# A nanobody against bacterial CutA

The target was CutA, a bacterial divalent-cation tolerance protein. Its site combined the N-terminal segment, a patch near the middle of the sequence, and the last helix with its tail.

Target sequence: MKEAGAFRVVLVTAGSEDEASKIARSLVEERLAACVNIVPGVRSIYRWQGAVEDESEVLLLIKASADSLEDLEKRVRALHSYEVPEILALPIDRGSEAYLAWLGENLGGEGG

Starting nanobody (VHH): EVQLVESGGGLVQAGGSLRLSCVASGITIGDGRMAWYRQPPGNERDWVATIIADIASYADSVKGRFTVSRDNAKNTLYLQMNSLEPEDTATYYCWDGANKIWGQGTLVTVSS

Predicted starting complex, target first:
Amino acid sequence: MKEAGAFRVVLVTAGSEDEASKIARSLVEERLAACVNIVPGVRSIYRWQGAVEDESEVLLLIKASADSLEDLEKRVRALHSYEVPEILALPIDRGSEAYLAWLGENLGGEGG
Amino acid sequence: EVQLVESGGGLVQAGGSLRLSCVASGITIGDGRMAWYRQPPGNERDWVATIIADIASYADSVKGRFTVSRDNAKNTLYLQMNSLEPEDTATYYCWDGANKIWGQGTLVTVSS
Repeated sequence: MKEAGAFRVVLVTAGSEDEASKIARSLVEERLAACVNIVPGVRSIYRWQGAVEDESEVLLLIKASADSLEDLEKRVRALHSYEVPEILALPIDRGSEAYLAWLGENLGGEGG
Repeated sequence: EVQLVESGGGLVQAGGSLRLSCVASGITIGDGRMAWYRQPPGNERDWVATIIADIASYADSVKGRFTVSRDNAKNTLYLQMNSLEPEDTATYYCWDGANKIWGQGTLVTVSS
């Protein structure tokens, strides 16, 4: 296990699998993410405008570099239907060397 | 004031080796994403290698021949190039992801 503090997992929720797929494809094609897992079957309970909501959503697990988070957020907001989408970044403490190298390969090829 | 300066380029025969250096000033390179790119004569700039923390990633064309590393005490990124081929002839550029800056490049010419 290698230290991975310059990598991030970014959590984003979407209202549908179609929206999640659209976001995921754009992030990978643009190399803002190396990989996105799409996890259906998320049930979100939260307070919104004075009421407790209970919604079915989809979770995106986005693997990215710390230095890309601002651009990644801008792109997600541009594609997301929500006015205030859930976008949270978590550092990766450690990961397998081979997997982290694969992530780096799929974030490479961008010059800026 | 913030800059990256590459050195170590030159003329080398096929099969030879070179080590490129990229010295950063005005910033500390830490464990952030840094990369090497190259621009062959008359061609676009191509990704060569990336380092994020201690995790190195490589383009297929250089795997097994090139090694990227960094020495934080010297604030320097390295590219060790072994088994050089004429197709490796290019200007090599250092890139820092956190600050989105490029070096000015160092020319590598591999003769047959």

All structures and outcomes came from computation, with nothing measured at the bench. Residues are numbered sequentially along each chain, not by an antibody scheme.

At the start, the binder's CDR2 lay against the N-terminal segment and last helix. Its Arg33 and Lys100 met target Asp67, while framework residues Trp47 and Lys63 met target Glu105. Each step made one swap in the best design so far.

## The helix edge and the tail

With aspartate in place of binder Tyr58, the design was predicted to bind worse. This CDR2 tyrosine had only grazed target Glu105, yet the variant had no reliable pose. Repulsion between the two acids may have contributed.

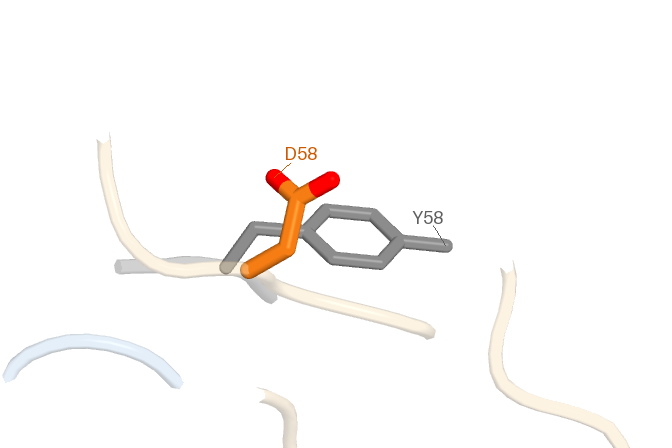
Aspartate (orange) in place of binder Tyr58 (gray), with no target residue, blue in other close-ups, near enough to draw. These views use one predicted model apiece and draw its polar contacts as dashes; the text follows the consensus of the predictions, so the two can differ.

Histidine in place of binder Tyr58 left predicted binding about the same, and tyrosine stayed. Both rings only brushed target Glu105, so there was probably little to gain or lose.

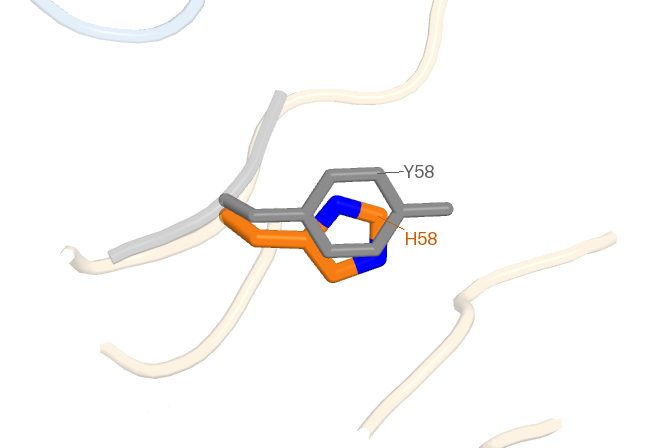
Histidine in place of binder Tyr58, with no target residue near enough to draw.

Arginine in place of binder Trp95 made predicted binding far worse. The CDR3 tryptophan had rested against target Gly112, and the variant could not be placed with confidence. A flexible, charged chain was probably a poor substitute for the broad ring.

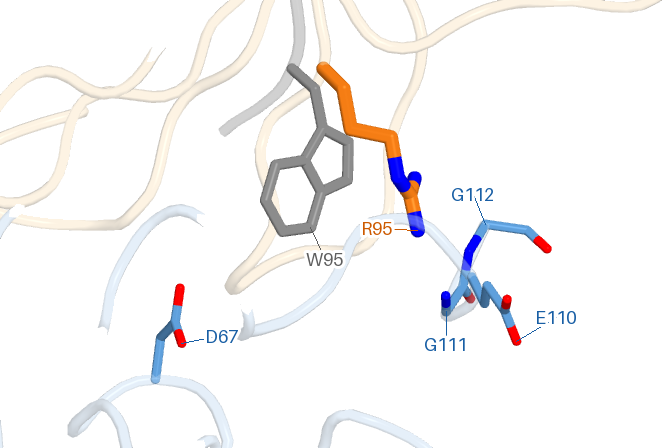
Arginine in place of binder Trp95, with target Asp67 and Glu110 to Gly112.

## The N-terminal segment

The design with methionine in place of binder Ala53 was predicted to bind better and became the best design so far. Alanine had scarcely reached target Glu3 and Ala6, whereas methionine lay along Glu3 to Ala6, suggesting that its length let CDR2 cover more of the segment. Salt bridges also formed from binder Asp54 to target Lys2 and from binder Lys100 to target Asp67.

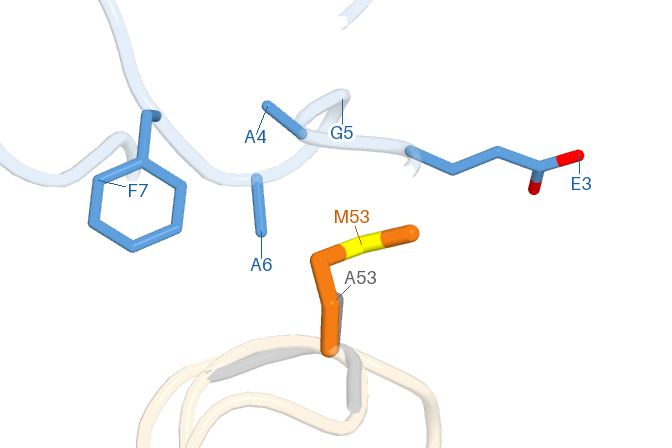
Methionine in place of binder Ala53, with target Glu3 to Phe7.

## Around target Asp67

Phenylalanine in place of binder Gly97, in CDR3, gave a design predicted to bind worse. Glycine had only skimmed target Asp67, and the ring settled against Gly111 and Gly112. Binder Met53 and Ile55 gained contact with target Phe7, but binder Tyr37, Trp47 and Met53 came away from target Gly109, Glu105 and Glu3, respectively. Accommodating the ring may have cost more than it brought.

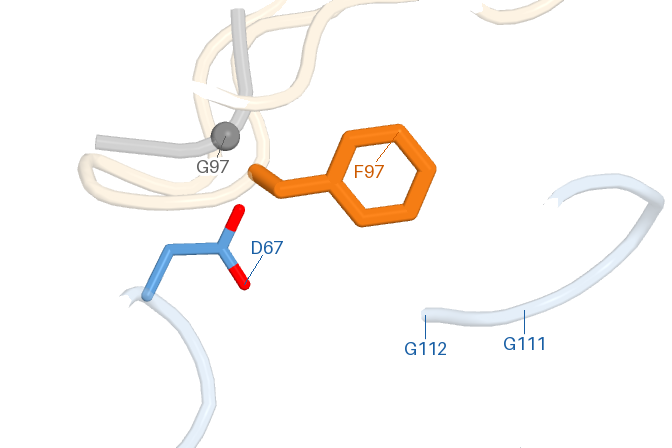
Phenylalanine in place of binder Gly97, with target Asp67, Gly111 and Gly112.

With threonine in place of binder Arg33, predicted binding was far worse. This CDR1 arginine had formed a salt bridge with target Asp67 and a hydrogen bond to the Leu107 backbone. Threonine lacked both the charge and the reach, which probably explained why no dependable pose emerged.

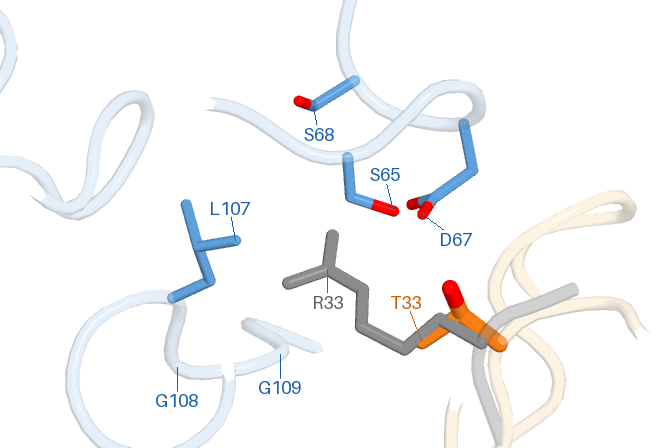
Threonine in place of binder Arg33, overlaid on the earlier pose, with target residues including Asp67 and Leu107.

## Between the N-terminal segment and the last helix

Valine in place of binder Ile55 produced a design predicted to bind far worse, with no trustworthy pose. The CDR2 isoleucine had nestled against target Lys2, Leu100 and Ala101, linking two parts of the site. Valine, just one carbon smaller, may have been too short to span them.

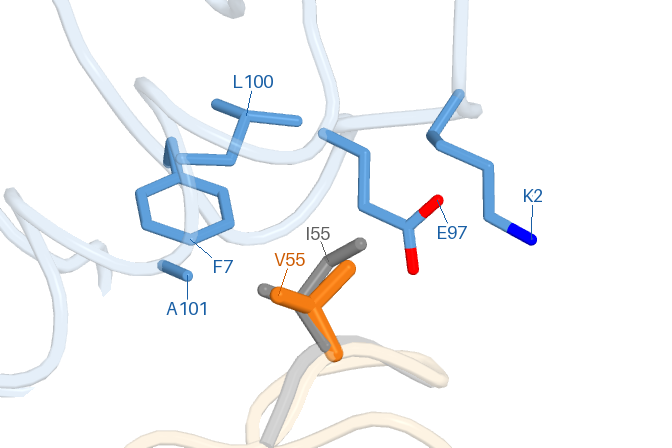
Valine in place of binder Ile55, overlaid on the earlier pose, with target Lys2, Phe7, Glu97, Leu100 and Ala101.

Asparagine in place of binder Asp54, in CDR2, also made predicted binding far worse. Aspartate had paired with target Lys2, while the variant had no convincing pose. The swap kept the size but removed the charge, making the lost salt bridge one possible cause.

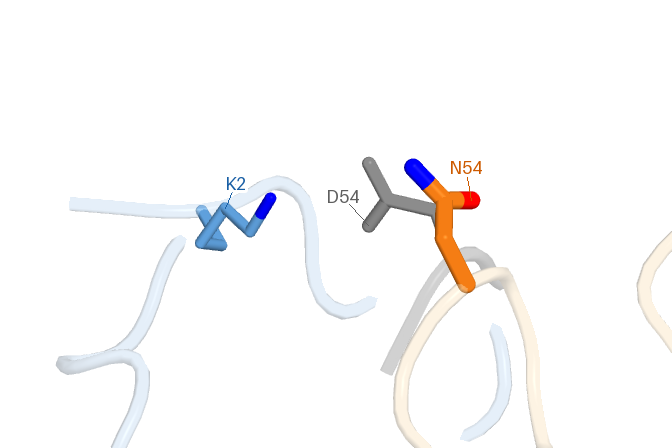
Asparagine in place of binder Asp54, with target Lys2.

Given arginine in place of Ile52, the binder was predicted to bind far worse. This CDR2 isoleucine had sat against target Ala6 and Phe7, and the variant could not be positioned reliably. That nonpolar patch probably had little room for a long, charged side chain.

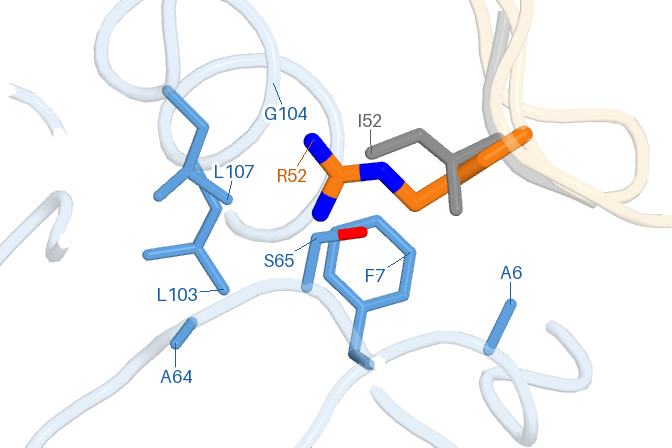
Arginine in place of binder Ile52, overlaid on the earlier pose, with target residues including Ala6, Phe7 and Leu107.

With threonine in place of binder Ser57, the design was predicted to bind far worse, and its pose was uncertain. The CDR2 serine had fitted against target Gly104 and Glu105, hydrogen bonding to the backbone of Ala101 and Glu105. Threonine kept the hydroxyl, but its extra methyl may have crowded the helix.

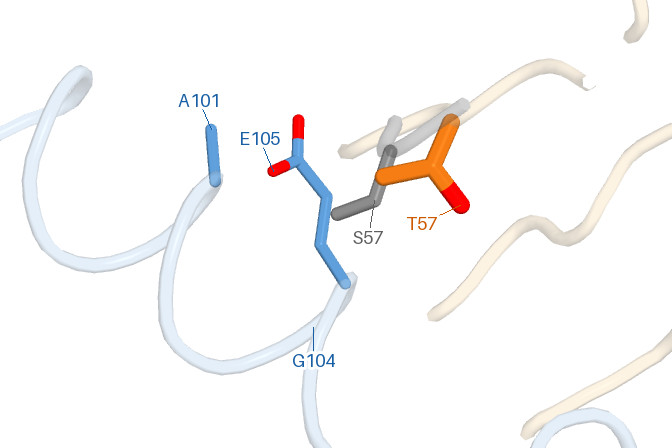
Threonine in place of binder Ser57, with target Ala101, Gly104 and Glu105.

Leucine in place of binder Asp54 worsened predicted binding. The salt bridge to target Lys2 disappeared, and leucine found no lasting contact. Both neutral replacements had therefore fallen short of aspartate, though the contacts did not explain why asparagine cost more.

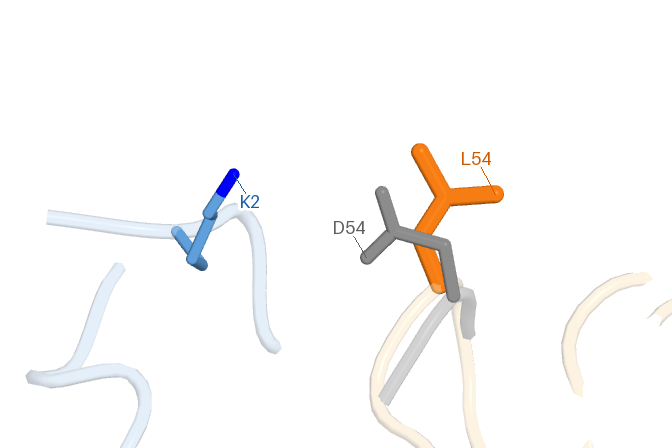
Leucine in place of binder Asp54, with target Lys2.

## Around target Ala6

Phenylalanine in place of binder Asp31 left predicted binding essentially unchanged and was not kept. Either side chain at this CDR1 position only grazed target Ala6. Binder Lys100 lost its salt bridge to target Asp67 without an evident net cost.

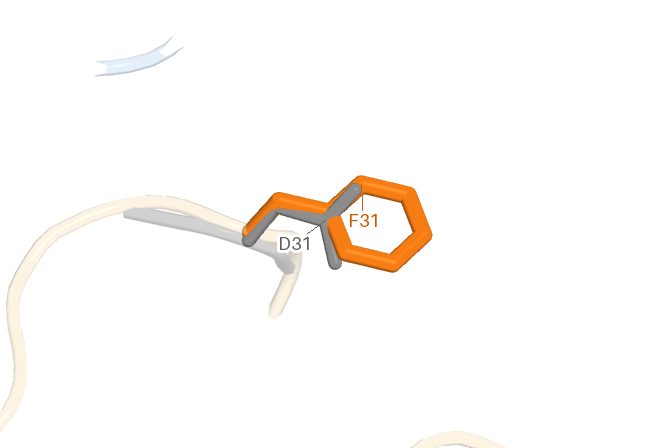
Phenylalanine in place of binder Asp31, with no target residue near enough to draw.

With asparagine in place of binder Met53, the design was predicted to bind better and was carried forward. Methionine had lain along target Glu3 to Ala6. Asparagine stayed against Glu3, Ala4 and Ala6 and added hydrogen bonds to the backbone of Gly5 and Ala6. Its amide probably suited a stretch whose small side chains left the backbone accessible. The gain came even though binder Asp54 lost its salt bridge to target Lys2.

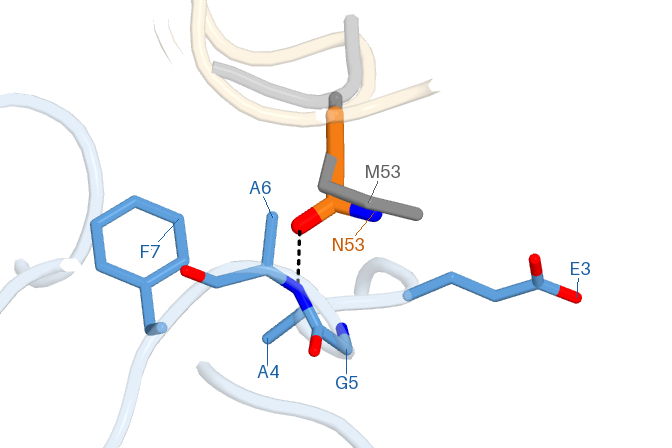
Asparagine in place of binder Met53, with target Glu3 to Phe7.

## Along the last helix

Serine in place of binder Tyr58 made no clear difference to predicted binding, so tyrosine remained. Like tyrosine, serine hardly reached target Glu105, suggesting that the ring was dispensable. New contacts from binder Arg33 to target Ser65 and binder Trp47 to target Gly108 brought no apparent benefit.

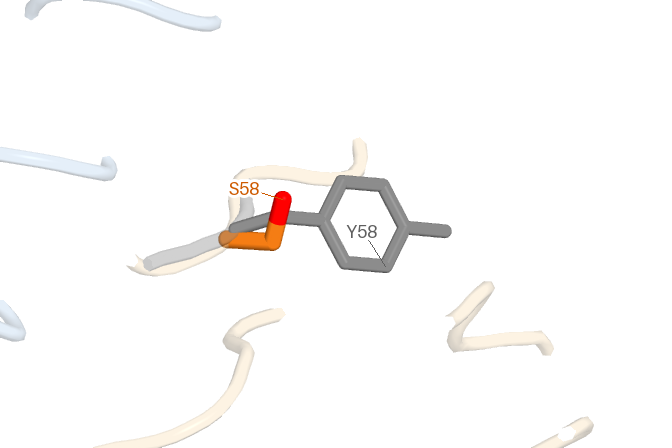
Serine in place of binder Tyr58, with no target residue near enough to draw.

The variant with methionine in place of binder Ser57 was predicted to bind worse. Methionine lay against target Ala101, Gly104 and Glu105 but lacked serine's hydrogen bonds to the backbone, a likely cost. Binder Tyr37 gained packing and a hydrogen bond with target Glu110. However, binder Trp47 and Lys63 lost their hold on target Glu105, and binder Lys100 lost its salt bridge to target Asp67.

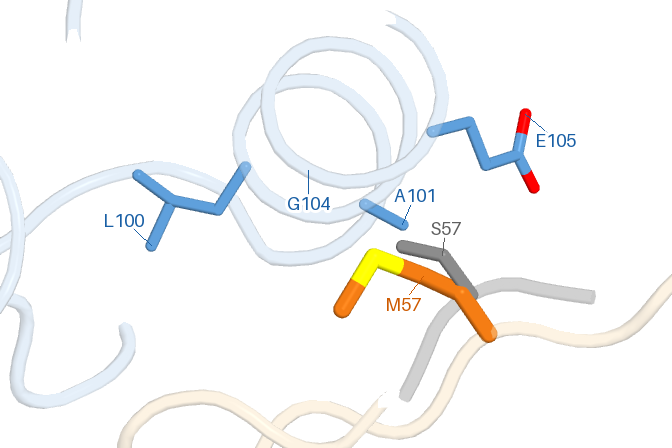
Methionine in place of binder Ser57, with target Leu100, Ala101, Gly104 and Glu105.

Lysine in place of binder Ser57 left the design predicted to bind far worse. The pose shifted, and serine's contacts gave way to hydrogen bonds with the backbone of target Leu107 and Gly109, with lysine near the like charge of target Arg31. Binder Arg33 picked up target Ser65 and Gly112, but binder Trp47 left target Glu105, and binder Asn53 left target Glu3 and Ala4. Lysine probably could not fit where serine had.

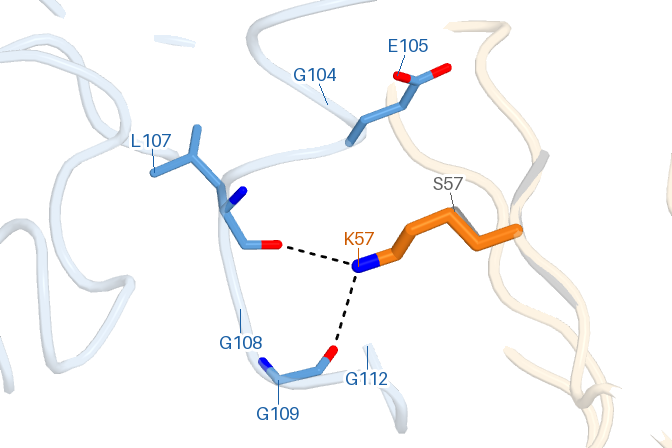
Lysine in place of binder Ser57, with the earlier binder overlaid on the new pose and target residues including Glu105, Leu107 and Gly109.

## The whole interface

The best design overall differed from the start only by asparagine in place of binder Ala53, reached by way of methionine. It was predicted to bind far better than the starting nanobody, with moderate confidence in the modelled interface.

Final nanobody: EVQLVESGGGLVQAGGSLRLSCVASGITIGDGRMAWYRQPPGNERDWVATIINDIASYADSVKGRFTVSRDNAKNTLYLQMNSLEPEDTATYYCWDGANKIWGQGTLVTVSS

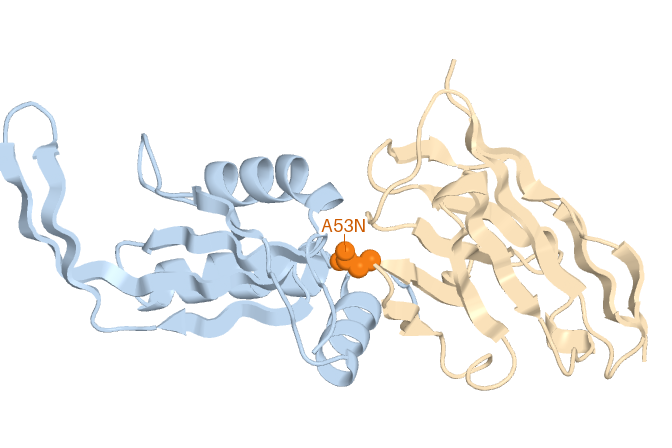
The final complex, with the target pale blue, the binder pale orange and asparagine in place of Ala53 as orange spheres.

The predictions favored a binder whose CDR2 joined the target's N-terminal segment to its last helix. That meant an amide at binder position 53 and a small serine at 57, both bonding to target backbone, with isoleucines at 52 and 55 for nonpolar packing. Around this core, binder Arg33 and Lys100 supplied positive charge for target Asp67, and binder Lys63 did so for target Glu105, alongside packing by binder Trp47.

The predictions also favored keeping binder Asp54 and Trp95, although neither held a steady target contact in the final complex. Binder position 31 tolerated phenylalanine, and 58 tolerated histidine or serine. They disfavored an acid at 58, added bulk at 57 or 97, arginine at 52 or 95, and shorter side chains at 33 or 55.